Engineer: The target is GspS-beta, a type II secretion system pilot lipoprotein from Thaumasiovibrio, or possibly one domain of it: MMKKTLTAILGVALLAGCASTSESDANLLAADRAEQLSRLMPLDIDKYKFVRAQSRDAVVLIEVLYGGGSKLAPSQMLAQSVINFCKDPSLRDVMGKGVHYAVTIRDIRGRPIAEQLVNEQACQQVAL

The starting nanobody, numbered sequentially like the target, is: QVQLQESGGGLVQAGGSLRLSCAASGRLFSYHAMGWFRKAPGKEREFVAAINASGSVTYYADSVKGRFAFSRDNAKNTVYLQMNSLKPEDTAVYYCVAANVFTDLMPNEELYDYWGQGTQVTVSS

Here is the predicted structure of the unmutated complex.
């Protein structure tokens, strides 16, 4: 079963992205997006636990914990996440407005074991 | 979009040291994994080292482990490769590289989307 529950998080898209008019719109969009994602966490997808979303400048920082046991290794999970982020209209829309996602998978000791930057450029490179 | 410029290459005697630098352009430097590859005449291009976005995790090729140290200064948008105990076999063009991903697969050059022009290191015996 390869269902991506992150896609369901975006049913609240009506609140995102419509109110900002500042010169740093991407920073405000990233902060708003991080807040929306954070309210849905913790969120389990397979054996990966999405535990926190924060923003820094125009980057949404997503923290994922992984203790093992998935058939998808961390590198494969991140590769799949790029595809899913690029195909989801709400996640993709803010990337077109200058927002970036930085996904970090950490082991149970908190050590980073895989990292992925996802943005409009990455989506264009995978032809999605 | 990342643009990379290497410096610090040159001629050095065996047993000597050099420090390579790579200056990166772009506002998102601190979110990219960085690496070094090298190409010697008549040999395939080979992985040297990789470092994650924060600088907290590094990987080295076995041939350089213990002799080379890879570090980054995200405030200056720069990475450094300290090369000690240099051998004639280290003679190569060294390329600074950047990727949108960091995993245990970093020796795979296909992960790196951005490549510098290269800097020559020559180790004389």
């Amino acid at each position: 079963m390869m269902k991506k529950t992150l896609t369901a998080i975006l049913g609240v898209a009506l609140l995102a992205g419509c109110a900002s008019t500042s010169e740093s719109d991407a920073n405000l969009l990233a902060a708003d997006r991080a807040e929306q994602l954070s309210r849905l966490m913790p969120l389990d997808i397979d054996k990966y636990k999405f535990v926190r979303a924060q923003s820094r400048d125009a980057v949404v920082l997503i923290e994922v914990l992984y203790g093992g046991g998935s058939k998808l290794a961390p590198s494969q999970m991140l590769a799949q996440s790029v595809i899913n982020f690029c195909k989801d209209p709400s996640l993709r829309d803010v990337m077109g407005k200058g927002v970036h996602y930085a996904v970090t998978i950490r082991d149970i000791r908190g050590r980073p074991i895989a990292e992925q930057l996802v943005n409009e450029q990455a989506c264009q490179q995978v032809a999605l | 979009q990342v643009q990379l410029q290497e410096s610090g290459g040159g001629l050095v005697q065996a047993g000597g040291s050099l420090r390579l630098s790579c200056a990166a352009s772009g506002r998102l430097f601190s979110y990219h994994a960085m690496g070094w590859f090298r190409k010697a005449p008549g040999k395939e291009r080979e992985f040297v080292a990789a470092i994650n976005a924060s600088g907290s995790v590094t990987y080295y090729a076995d041939s350089v482990k213990g002799r080379f140290a890879f570090s980054r200064d995200n405030a200056k948008n720069t990475v450094y490769l300290q090369m000690n105990s240099l051998k004639p076999e280290d003679t190569a063009v060294y390329y600074c590289v950047a990727a949108n991903v960091f995993t245990d697969l970093m020796p795979n050059e296909e992960l790196y989307d951005y490549w510098g022009q290269g800097t020559q290191v020559t180790v004389s015996s």

Analyst: Every structure and binding outcome here is a computed prediction, with no experiment behind it.

Engineer: Where does the binder's Asp113→Asn mutant, in CDR3, stand relative to the starting sequence?

Analyst: Far behind, by prediction. Aspartate only grazes the target's Gln125, and asparagine does the same. The substitution removes a negative charge while keeping the size, but the contacts don't explain so large a drop.

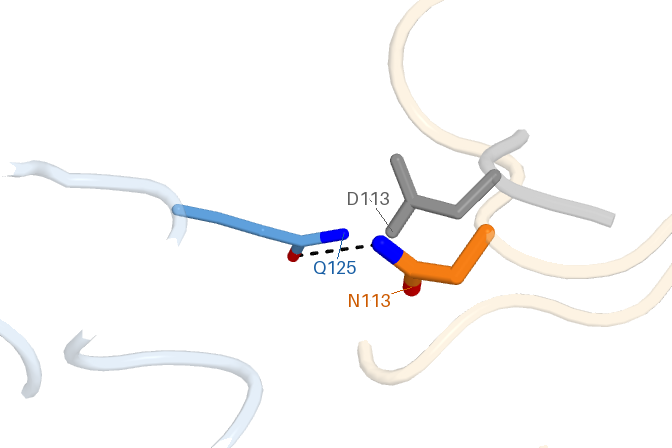
Asp113→Asn beside the target's Gln125, with the old side chain gray, the new one orange and target residues blue. These views use one predicted model apiece and draw its polar contacts as dashes; the discussion ignores those that don't recur across predictions.

Engineer: Is Asn100→Tyr, also in CDR3, likely to gain or lose affinity?

Analyst: It is predicted to gain. Asparagine makes backbone hydrogen bonds with Gln116 and Leu117 on a target strand. Tyrosine keeps them and also lies against Leu117 and the helix residues Gln121 and Ala122, so the ring probably helps by covering surface that asparagine leaves open. Elsewhere, the binder's Tyr31 picks up the target's Ala102, while the binder's Tyr114 loses a hydrogen bond to Gln121. This mutant becomes the parent sequence.

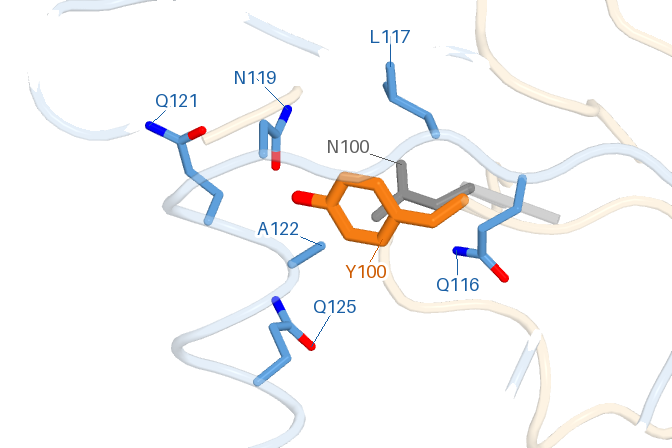
Asn100→Tyr with the target's Gln116, Leu117, Gln121 and Ala122.

Engineer: Were the binder to carry Ala53→Gly, Tyr100→Ser and Phe102→Leu, how would it fare?

Analyst: Likely far worse than the parent sequence, and no reliable bound structure emerges. In the parent, Ala53 in CDR2 and Phe102 in CDR3 both hydrogen-bond through their backbones to the target's Glu115, while Tyr100 holds the next stretch of that strand. The mutant loses a methyl group and two rings around this one strand, but no single substitution can be blamed from this result.

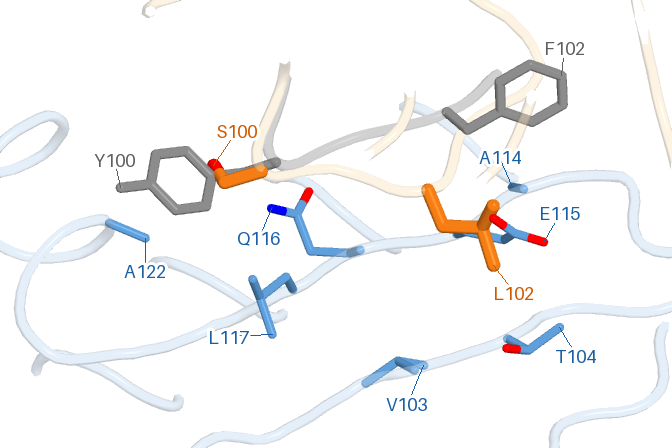
Tyr100→Ser and Phe102→Leu, laid onto the parent's pose, near the target's Glu115, Gln116, Leu117 and Ala122.

Engineer: Where does a mutant with Arg27→Ala, Tyr31→Trp and Tyr100→Ile stand?

Analyst: It is predicted to fall far behind the parent sequence, with no dependable placement on the target. In CDR1, the parent's Arg27 only brushes the target's Glu23, whereas Tyr31 rests on a hydrophobic patch of Val59, Leu61, Ala102 and Leu117. Tryptophan might crowd that patch, and a branched isoleucine might not replace the flat ring of the binder's Tyr100. Their effects can't be separated here.

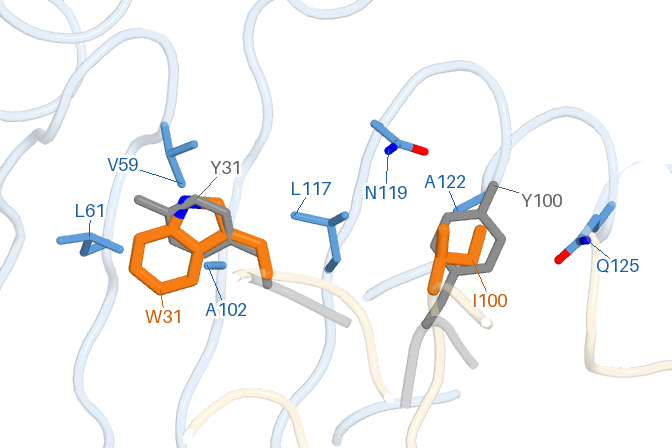
Tyr31→Trp and Tyr100→Ile with the target's Val59, Leu61, Ala102, Leu117 and Ala122.

Engineer: Is Asp104→Phe in CDR3 likely to gain or lose affinity?

Analyst: A large loss is predicted, and the mutant has no trustworthy pose. The binder's Asp104 makes no lasting contact with the target, so contacts offer no explanation. Perhaps a small charged residue supports the loop's shape in a way a bulky hydrophobic ring cannot.

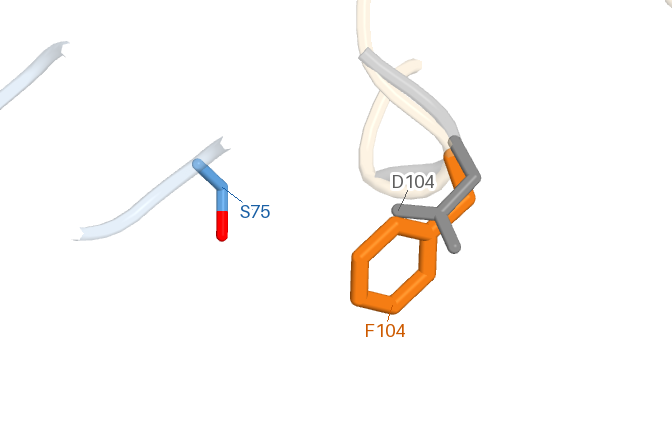
Asp104→Phe, laid onto the parent's pose, near the target's Ser75.

Engineer: How would the binder fare with Tyr31→Ser?

Analyst: Likely far worse than the parent sequence. Serine still touches the target's Leu117, but it loses Val59, Leu61 and Ala102, and the binder shifts position. Both side chains carry a hydroxyl, which suggests that what matters is tyrosine's ring spanning the hydrophobic patch.

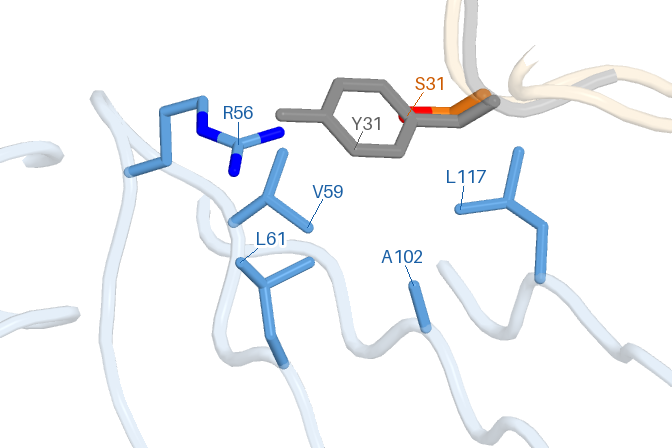
Tyr31→Ser with the target's Arg56, Val59, Leu61, Ala102 and Leu117.

Engineer: Where does Ala53→Gly stand by itself?

Analyst: Far behind the parent sequence in the prediction, with no convincing complex. Alanine's hydrogen bond to the target's Glu115 uses the backbone, so glycine could in principle make it too. But glycine is more flexible and has no side chain to bury, which may leave CDR2 poorly seated.

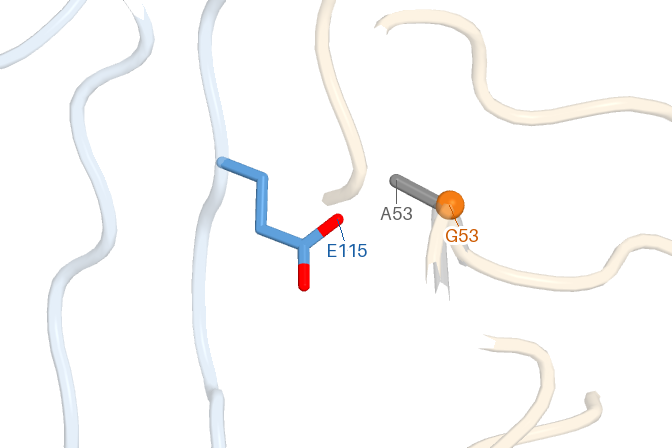
Ala53→Gly, laid onto the parent's pose, beside the target's Glu115.

Engineer: Is Phe102→Leu alone likely to gain or lose affinity?

Analyst: It is expected to lose a great deal, again without a reliable pose. The binder's Phe102 pairs backbone to backbone with the target's Glu115, which doesn't itself require a ring. The ring may help shape CDR3 for that pairing. Either this substitution or Ala53→Gly is enough to cause a drop like that of the triple mutant containing both.

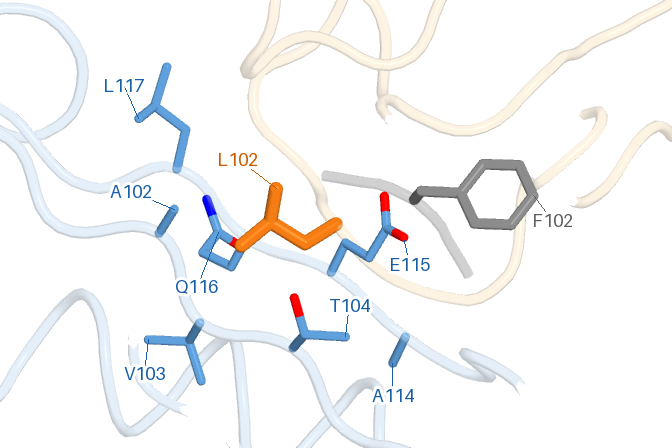
Phe102→Leu, laid onto the parent's pose, near the target's Ala114, Glu115, Gln116 and Leu117.

Engineer: Were the binder to carry Leu28→Ser, Phe102→Tyr and Thr103→Lys, how would it fare?

Analyst: Likely far worse than the parent sequence, and its placement is uncertain. In the parent, Leu28 of CDR1 leans on the target's His100, Phe102 pairs with Glu115, and Thr103 sits against Ser75. The mutant shrinks a hydrophobic side chain, adds a hydroxyl to the ring, and replaces a compact residue with a long, charged one. Any of these could contribute.

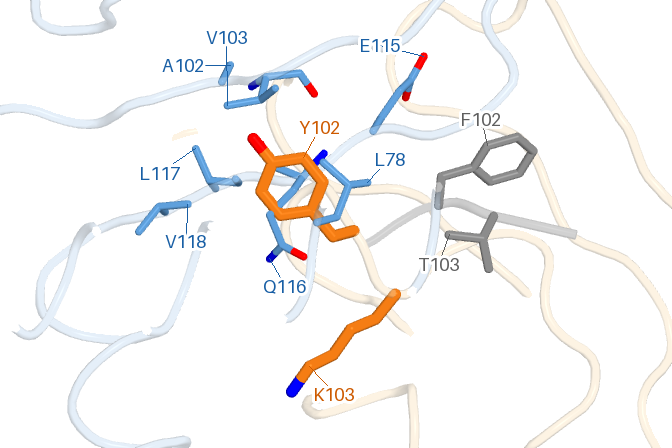
Phe102→Tyr and Thr103→Lys, laid onto the parent's pose, near the target's Leu78, Glu115, Gln116 and Leu117.

Engineer: Where does Tyr31→Gln stand?

Analyst: It is predicted to trail the parent sequence by a long way, with no credible bound structure. Glutamine reaches farther than serine, but its flexible chain and polar amide are a poor match for the target's Val59, Leu61, Ala102 and Leu117. Together, the two mutants suggest this patch needs a broad nonpolar face.

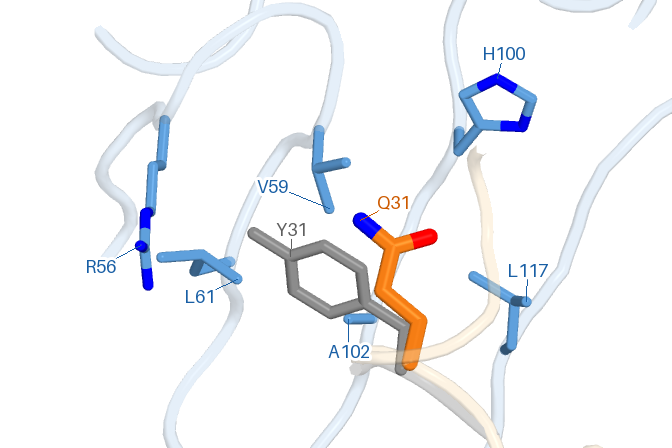
Tyr31→Gln, laid onto the parent's pose, with the target's Val59, Leu61, Ala102 and Leu117.

Engineer: Is Val57→Leu in CDR2 likely to gain or lose affinity?

Analyst: Likely neither; predicted affinity holds. Both side chains rest against Pro112 in a target loop, and leucine's extra carbon finds no new partner. The parent sequence keeps valine.

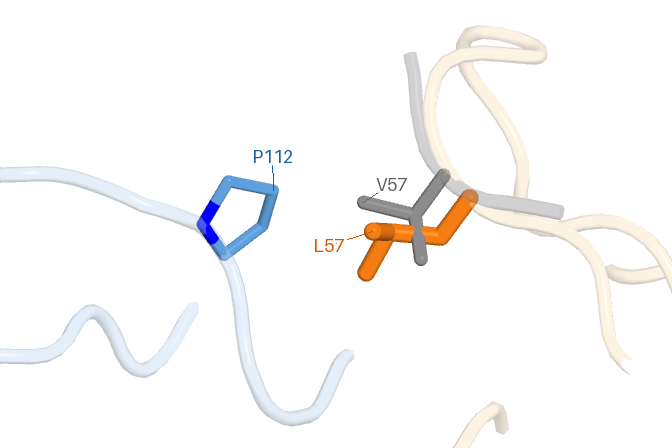
Val57→Leu beside the target's Pro112.

Engineer: How would the binder fare with Tyr114→Asp in CDR3?

Analyst: Likely on par with the parent sequence. The binder's Tyr114 only skims the target's Gln125, and aspartate makes no persistent contact. With its hydrogen bond to Gln121 already gone since Asn100→Tyr, this tyrosine seems to contribute little. The substitution isn't carried forward.

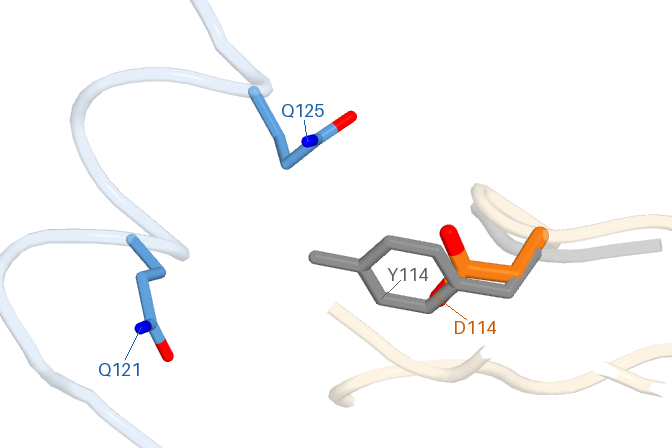
Tyr114→Asp near the target's Gln121 and Gln125.

Engineer: Where does Ala53→Trp stand?

Analyst: Ahead of the parent sequence, by prediction. Tryptophan keeps the backbone hydrogen bond to the target's Glu115 and spreads across its Ala102, Glu115, Gln116 and Leu117. Alanine apparently leaves room that a large ring can fill, which fits glycine's poor showing. The binder's Leu105 also comes to rest on Ser75, while Val57 leaves Pro112. This mutant is the new parent sequence.

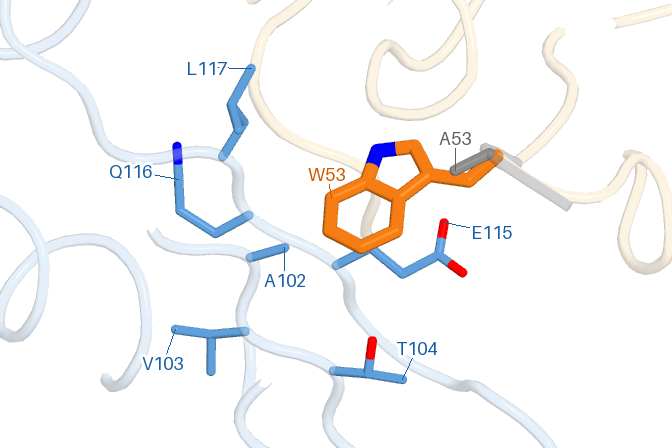
Ala53→Trp with the target's Ala102, Glu115, Gln116 and Leu117.

Engineer: Is a mutant with Thr58→Ile, Leu105→Glu and Asp113→Asn likely to gain or lose affinity?

Analyst: It is predicted to gain, and all three substitutions enter the parent sequence. Position 58 in CDR2 has no steady target contact either way. In CDR3, Glu105 hydrogen-bonds to the target's Ser75, and Asn113 to its Gln125, where leucine and aspartate only packed. Polar partners plausibly suit these polar helix residues, but no substitution can take the credit alone. Asp113→Asn by itself is predicted to be far worse in the starting sequence, so its effect may depend on the residues around it.

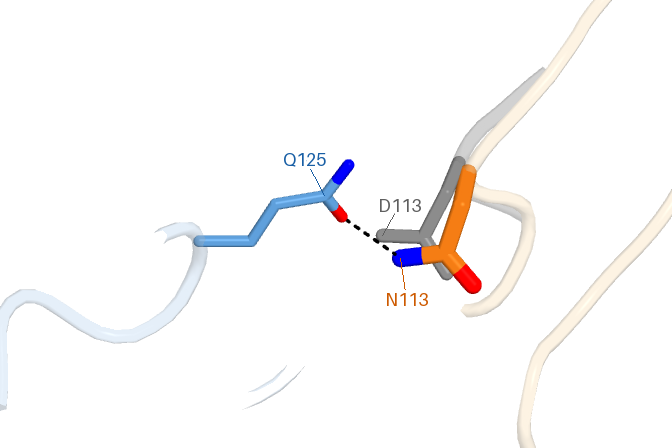
Asp113→Asn beside the target's Gln125.

Engineer: Were the binder to carry Phe102→Val, how would it fare?

Analyst: Likely worse than the parent sequence. Valine keeps the backbone pairing with the target's Glu115 and even packs against that residue. However, the binder's Trp53 loses contact with Leu117, and Glu105 loses its hydrogen bond to Ser75. As with leucine, the result suggests that phenylalanine helps organize the surrounding interface, so it stays.

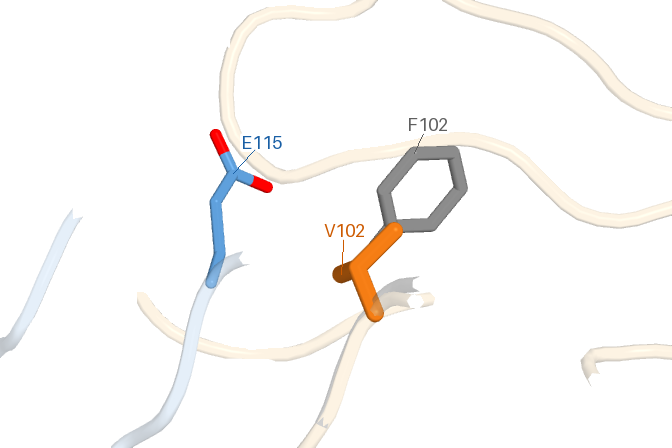
Phe102→Val beside the target's Glu115.

Engineer: Which design comes out best overall?

Analyst: The one carrying Ala53→Trp, Thr58→Ile, Asn100→Tyr, Leu105→Glu and Asp113→Asn. It is predicted to bind far better than the starting nanobody, with a confidently modelled interface: QVQLQESGGGLVQAGGSLRLSCAASGRLFSYHAMGWFRKAPGKEREFVAAINWSGSVIYYADSVKGRFAFSRDNAKNTVYLQMNSLKPEDTAVYYCVAAYVFTDEMPNEELYNYWGQGTQVTVSS

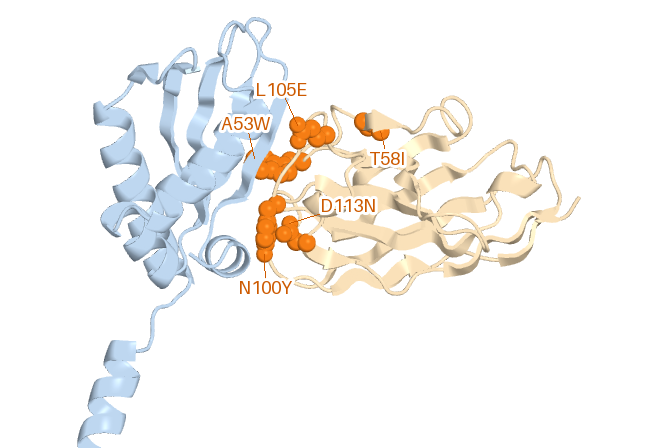
The final complex, with the target pale blue, the binder pale orange and side chains that differ from the start as orange spheres.

Engineer: What does this target want from a binder?

Analyst: The predictions favor a hydrogen-bonded hold on the target's strand from Glu115 to Leu117, surrounded by aromatic side chains. The binder supplies the bonds through Asn52 and the backbones of residues 53, 100 and 102. Tyr31 covers the hydrophobic patch of Val59, Leu61, Ala102 and Leu117, Trp53 fills the space beside the strand, and Tyr100 reaches from Leu117 to the neighboring helix. Phenylalanine is preferred at binder position 102, perhaps for loop shape.

The best model also has Glu105 and Asn113 as polar partners for the target's Ser75 and Gln125, though their support comes only as a group with Ile58. Binder positions 57 and 114 tolerate the substitutions tried.

The predictions argue against serine or glutamine at binder position 31, glycine at 53, leucine or valine at 102, phenylalanine at 104, and Asp113→Asn alone in the starting sequence. Those last two show that a residue with little or no target contact is not necessarily free to change.